# Side-chain swaps in a nanobody against a PVC group cyclase

The site on this cyclase from the PVC group posed a problem of mixed chemistry. Leucine, methionine, valine and proline lay beside charged side chains on helices, strands and loops, so a binder had to cover nonpolar surface while accommodating polar neighbours. All structures and binding outcomes described here were computed, and none was measured.

Target sequence: MPHLLVHHKVKDFPTWKAGYDDHKHARDAAGLKELHLLQGAEDPNDVVLLFAAEDLGKMREFLGSDDLKDTMARLGVVPPPLLVELA

Starting nanobody: QVQLQESGGGLVQAGGSLKLSCTASGLKFSGFNIGWFRQIARKKREFVASISWFDDSTNYLDSVKGRFIISRDDAKNTLYLQMNSLKPEDTAVYYCAAQPPWIPEFSPEGADYWGQGTQVTVSS

Structure prediction before any mutation:
Amino acid sequence: MPHLLVHHKVKDFPTWKAGYDDHKHARDAAGLKELHLLQGAEDPNDVVLLFAAEDLGKMREFLGSDDLKDTMARLGVVPPPLLVELA
Amino acid sequence: QVQLQESGGGLVQAGGSLKLSCTASGLKFSGFNIGWFRQIARKKREFVASISWFDDSTNYLDSVKGRFIISRDDAKNTLYLQMNSLKPEDTAVYYCAAQPPWIPEFSPEGADYWGQGTQVTVSS
């Protein structure tokens, strides 16, 4: 099953987490299941996510969407986000 | 089906300028890392310039910084390369490329879509 690794810093984790949770419907529609949400040991604003990806086509459409790009910017993701498609 | 189409190449004197264009059909450039590579005969394709999918930040090969300007027009789904102060060593075939955001490094190996190339020749 394919997986997606996401690594990025955020300006403020509590603010980001609230908006991340509010955006779950978009991830569900993209077939992404959160397996891990981790914070950096030395920086709680350093965020690592691992998802199971049920549908590569839906995931790829979501990753290139304006909705995700605009949401990450609005929630204070510090550029650049790292996105890695895994087997 | 996805197609990238370059234009604007040609012959120019050293010190001159050219502007390259690349128009896409079948994909939206705004969702991709996009940019330019160039190739001199029998050599590897060399990175020239890119625009990030996420925040439109740009990156340039050191030897072209300050002379080349990458830009895009999302309404026309078109990528540009303004090339100024051209030198004979800039002579190459220039390729437009698009790479998915889930490939970490903008590279010839990571780019999924390519144009046919346009020749730029800079005479001394």
């Amino acid at each position: 099953m394919p997986h997606l690794l996401v690594h990025h810093k955020v300006k403020d984790f509590p603010t980001w987490k609230a908006g991340y949770d509010d955006h779950k419907h978009a991830r569900d529609a993209a077939g992404l299941k959160e397996l891990h949400l981790l914070q950096g040991a030395e920086d709680p604003n350093d965020v690592v996510l691992l998802f199971a990806a049920e549908d590569l086509g839906k995931m790829r459409e979501f990753l290139g969407s304006d909705d995700l790009k605009d949401t990450m910017a609005r929630l204070g993701v510090v550029p650049p986000p790292l996105l890695v498609e895994l087997a | 089906q996805v197609q990238l189409q370059e234009s604007g190449g040609g012959l120019v004197q050293a010190g001159g300028s050219l502007k390259l264009s690349c128009t896409a059909s079948g994909l939206k450039f705004s969702g991709f890392n996009i940019g330019w590579f160039r190739q001199i005969a029998r050599k590897k394709r060399e990175f020239v310039a890119s625009i990030s999918w996420f925040d439109d930040s740009t990156n340039y090969l050191d030897s072209v910084k300050g002379r080349f300007i990458i830009s895009r027009d999302d309404a026309k789904n078109t990528l540009y390369l303004q090339m100024n102060s051209l030198k004979p060593e800039d002579t190459a075939v220039y390729y437009c490329a698009a790479q998915p955001p889930w490939i970490p490094e903008f590279s010839p190996e990571g780019a999924d879509y390519w144009g046919q190339g346009t020749q730029v020749t800079v005479s001394s």

Numbering ran sequentially along each chain rather than by an antibody scheme. Initially, binder W53 and F54 in CDR2 together covered target M72, P79, P81 and L83, while binder W102 in CDR3 lay against target R60, L63, L83 and E85. Each candidate carried one swap and was compared with the template, the best design up to that point.

## K28->H

Binder K28 in CDR1 only grazed target D66. Under K28->H, predicted affinity for the target went down, and lysine was retained. The histidine could not be placed reliably. Being shorter and mostly neutral, it may have given up an attraction to the target's aspartate.

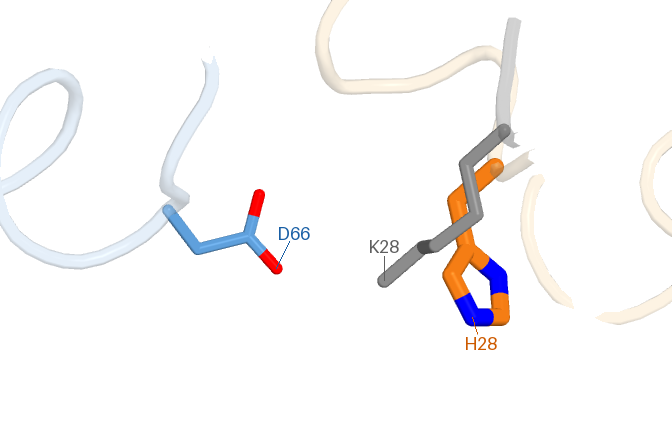
K28->H near target D66, with the old side chain in gray, the new one in orange and the target residue in blue. Throughout, dashed lines are the polar contacts of just the one model drawn; a bond that most other predictions lack is treated as absent in the text.

## G31->N

Binder G31 in CDR1 made marginal contact with target G64. After G31->N, modelled affinity was much higher, and this candidate became the template. The asparagine rested against target G64 and hydrogen-bonded to its backbone and to target D66. Elsewhere, binder F54 gained contact with target A73 and V77, while binder W102 lost a hydrogen bond to target E85. A small polar side chain probably filled space beside the helix that glycine had left empty.

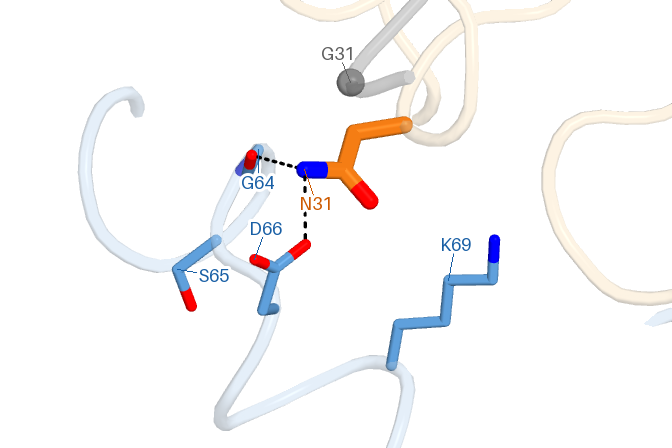
G31->N with target G64, S65, D66 and K69.

## F54->Y

Binder F54 sat among target M72, A73, V77, P79 and P81. F54->Y rendered the binder less potent than the template in the prediction and was dropped. Tyrosine kept most of the packing and hydrogen-bonded to the backbone at target A73 and V77. Those bonds may not have repaid the cost of stripping water from its hydroxyl.

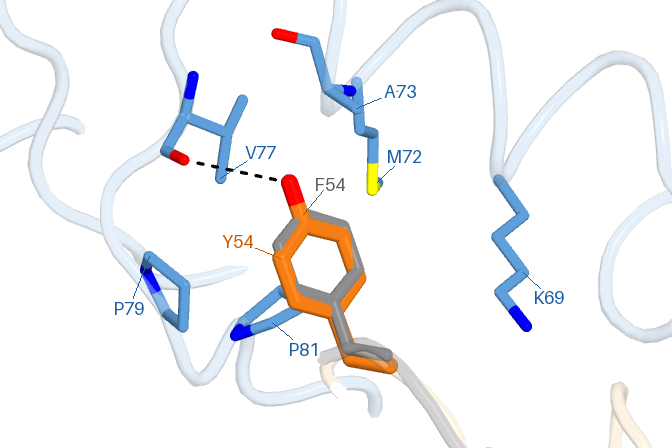
F54->Y with target M72, A73, V77, P79 and P81.

## S30->L

Binder S30 in CDR1 formed a backbone hydrogen bond to target K69. Under S30->L, computed affinity fell sharply, so serine stayed. Leucine had no well-defined position in the model, leaving the loss unexplained by contacts.

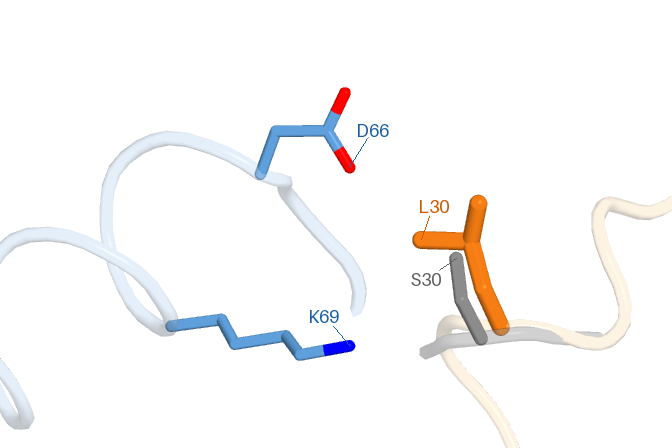
S30->L with target D66 and K69.

## P101->W

Binder P101 in CDR3 lightly brushed target L63, G64 and L83. After P101->W, predicted affinity was much lower, and the swap was discarded. Tryptophan contacted target L63, M72, P81 and L83 and hydrogen-bonded to the L63 backbone. However, binder W53 lost target P81 and L83 and met M72 instead. The bulky ring appeared to compete for surface that the binder already covered.

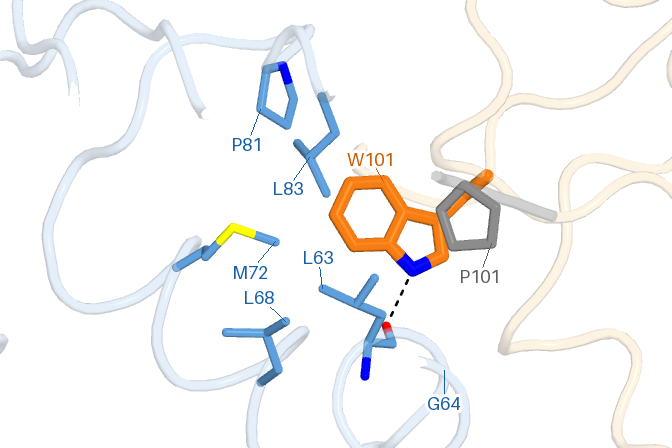
P101->W with target L63, G64, M72, P81 and L83.

## F54->L

The ring of binder F54 spanned the target's helix at M72 and A73 and its loop at V77, P79 and P81. F54->L was predicted to leave the binder far less potent, and the template stood. Leucine touched target K69, M72, P79 and P81 but missed A73 and V77, and binder W53 lost its backbone hydrogen bond to target K69. Hydrophobicity alone apparently could not replace the ring's breadth.

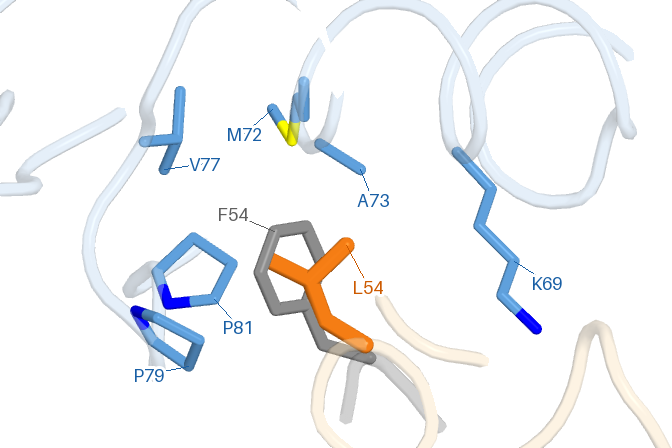
F54->L with target K69, M72, A73, V77, P79 and P81.

## F54->I

Isoleucine was next substituted for binder F54 on the same nonpolar patch. Under F54->I, modelled affinity dropped steeply, and phenylalanine was kept. The new side chain's placement was uncertain, so a poor fit of its branched shape remained conjecture.

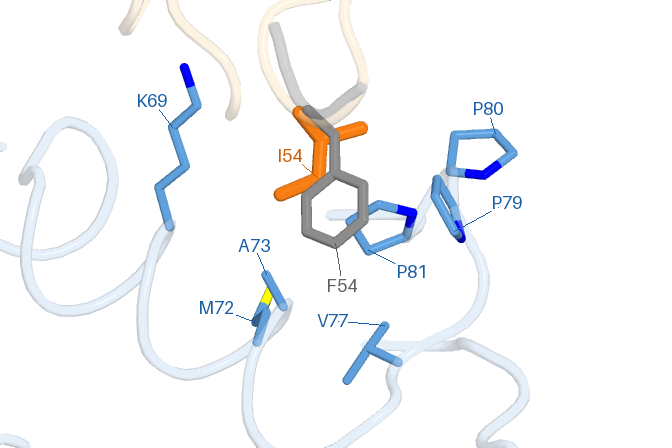
F54->I with target M72, A73, V77, P79, P80 and P81.

## S30->G

This swap removed the side chain of binder S30, whose backbone bonded to target K69. After S30->G, expected affinity was lower, and the template was unchanged. The hydrogen bond survived, so the contacts did not explain the decline. Glycine may have made the loop more flexible and costlier to order on binding.

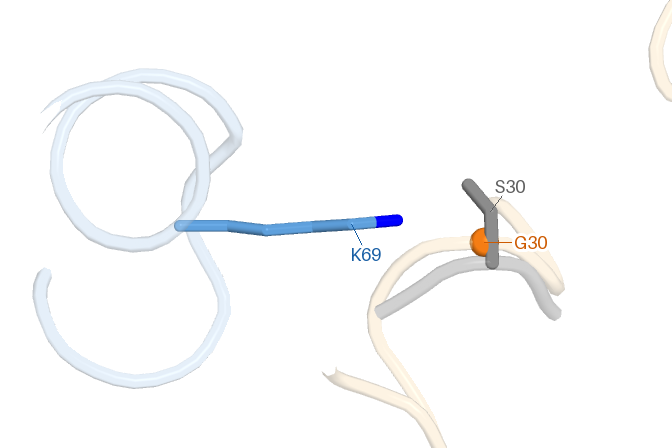
S30->G with target K69.

## D55->Q

Binder D55 in CDR2 rested on target P79. D55->Q made the binder more potent in the model and was carried forward. Glutamine kept the proline contact. Binder N31 gained a hydrogen bond to target K69, while binder W53 lost its backbone bond to that lysine and gained contact with target M72. A neutral amide was plausibly easier than a carboxylate to hold against a nonpolar ring.

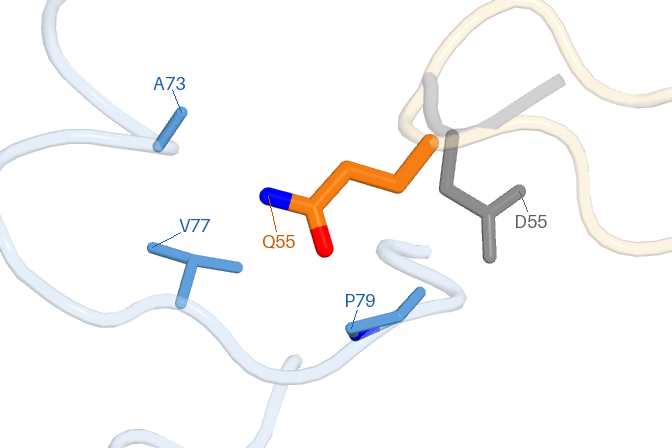
D55->Q with target A73, V77 and P79.

## S30->Y

In the new template, binder S30 still bonded to target K69 through its backbone. Under S30->Y, predicted affinity went down, and the candidate was set aside. Tyrosine preserved that bond, lay against target D66 and K69, and hydrogen-bonded to target D70. Meanwhile, binder N31 lost its bond to target K69, and binder W102 lost its packing against target E85. The local gains may have been outweighed by these disturbances.

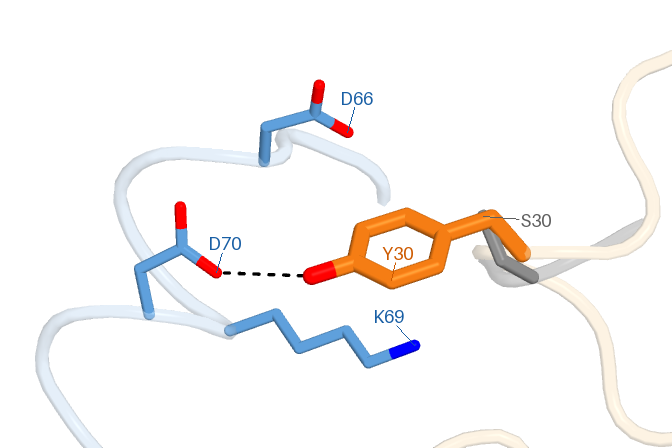
S30->Y with target D66, K69 and D70.

## P101->I

Binder P101 still scarcely reached target L63, G64 and L83. After P101->I, computed affinity was higher, and the swap entered the template. Isoleucine packed against both target leucines, although binder N31 lost its hydrogen bonds to target D66 and K69. A medium aliphatic side chain probably filled the gap without displacing binder W53 as tryptophan had.

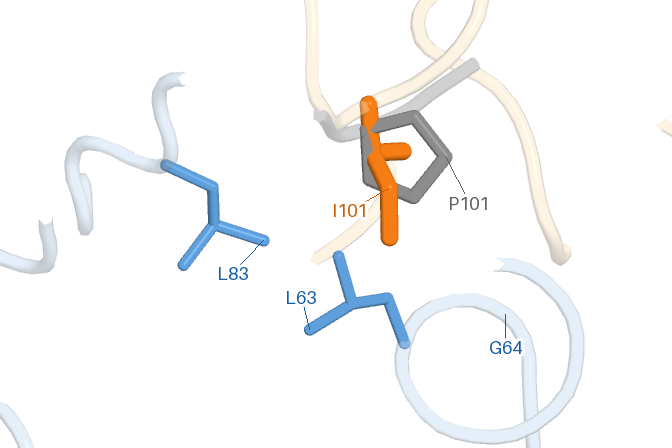
P101->I with target L63, G64 and L83.

## Q55->D

This reversion restored aspartate in place of binder Q55, which lay on target P79. Q55->D was predicted to render the binder much less potent, so glutamine remained. Aspartate also touched the proline, while binder W53 regained its backbone bond to target K69 but lost target P81. The result again suggested that a negative charge was costly beside this loop.

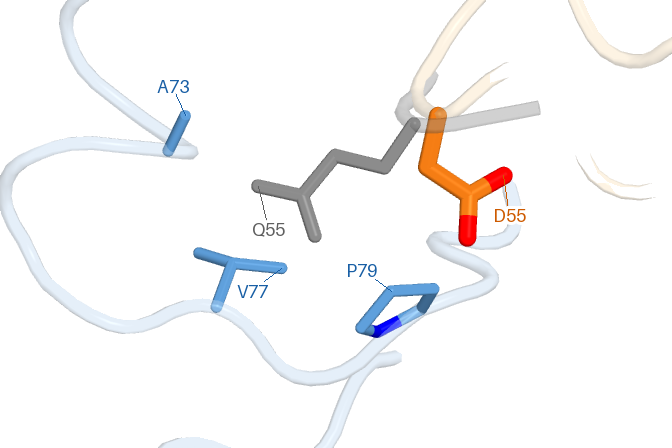
Q55->D with target A73, V77 and P79.

## P104->L

Binder P104 in CDR3 sat against V84 on a target strand. Under P104->L, modelled affinity declined, and proline was retained. Leucine reached both target L82 and V84, but binder N31 lost its packing on target G64. Proline's restraint of the loop may have been worth more than the added contact.

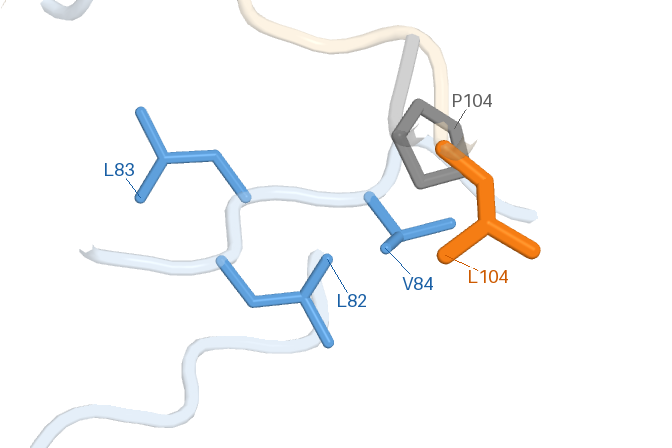
P104->L with target L82, L83 and V84.

## F54->V

Binder F54 by then contacted target K69, M72, A73, V77, P79 and P81. After F54->V, predicted affinity was far lower, and the swap was rejected. Valine touched only the target's prolines, probably because it was too short to bridge the loop and the helix.

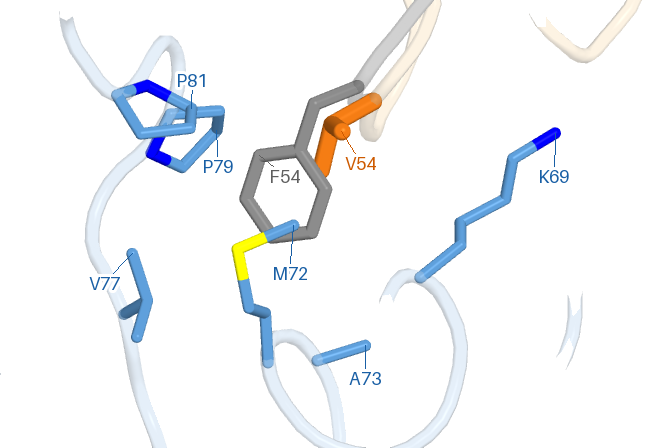
F54->V with target K69, M72, A73, V77, P79 and P81.

## N31->D

Binder N31 lay against target G64 and hydrogen-bonded to its backbone. N31->D left the binder about equally potent in the prediction, and the template kept asparagine. Aspartate only skimmed target G64 and K69. Binder K28 lost a salt bridge with target D66, while binder S57 gained contact with target P80. These changes may have offset one another, and the asparagine's hydrogen bond seemed dispensable in this template.

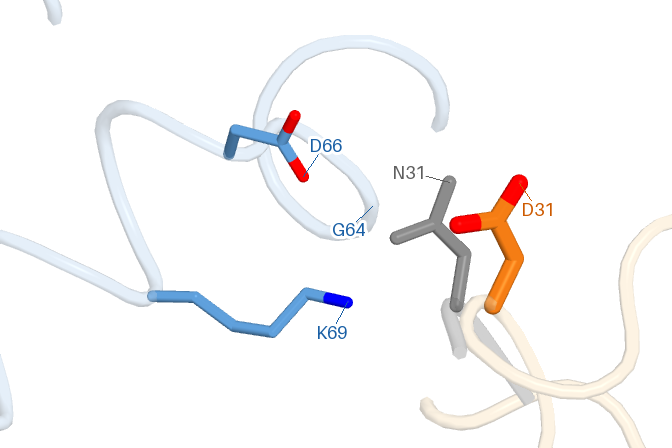
N31->D with target G64, D66 and K69.

## F54->M

Methionine replaced binder F54, which covered the target patch between K69 and P81. Under F54->M, computed affinity fell markedly, and the swap was not adopted. Methionine reached only target P79 and P81. Among other shifts, binder W102 lost a backbone-to-backbone hydrogen bond with target E85, and binder P104 lost target V84. A flexible chain probably could not seat the interface as the rigid ring had.

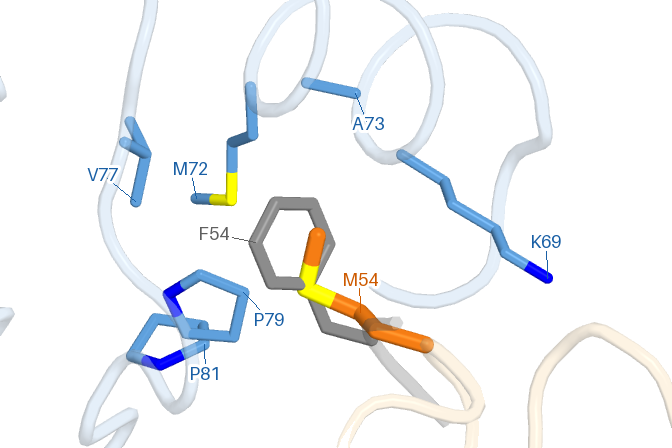
F54->M with target K69, M72, A73, V77, P79 and P81.

## G31->N/D55->Q/P101->I

The best design overall combined G31->N/D55->Q/P101->I. It was predicted to bind far better than the starting nanobody, and its interface was modelled with confidence.

Final nanobody: QVQLQESGGGLVQAGGSLKLSCTASGLKFSNFNIGWFRQIARKKREFVASISWFQDSTNYLDSVKGRFIISRDDAKNTLYLQMNSLKPEDTAVYYCAAQPIWIPEFSPEGADYWGQGTQVTVSS

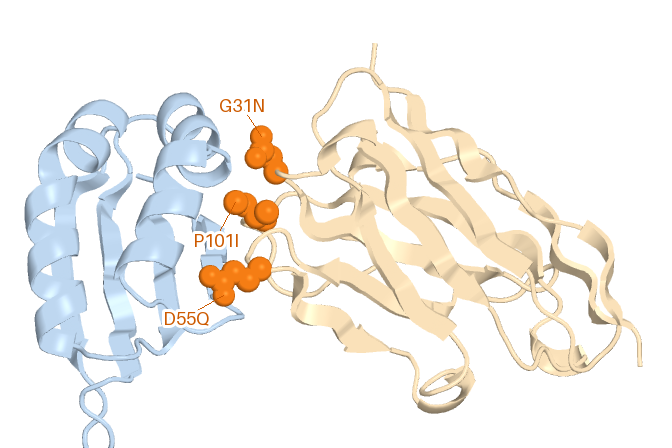
The whole final complex, with the target in pale blue, the binder in pale orange and the side chains that differ from the start as orange spheres.

The predictions favored a nonpolar core built on binder F54, where smaller or flexible side chains were heavily penalized and even tyrosine fell short. Binder W53 and W102, neither of which was varied, extended this core over target P81, L83 and L63. Position 101 was best served by a medium aliphatic residue, position 55 by neutral glutamine and position 104 by proline.

Along the target's helical edge, the predictions favored binder K28 opposite target D66, serine at binder position 30, and a small polar side chain at 31, where asparagine and aspartate were comparable. They disfavored aspartate at 55, tryptophan at 101, and either bulk or glycine at 30. Added contacts alone were a poor guide, since several larger side chains made new ones while existing contacts elsewhere were lost.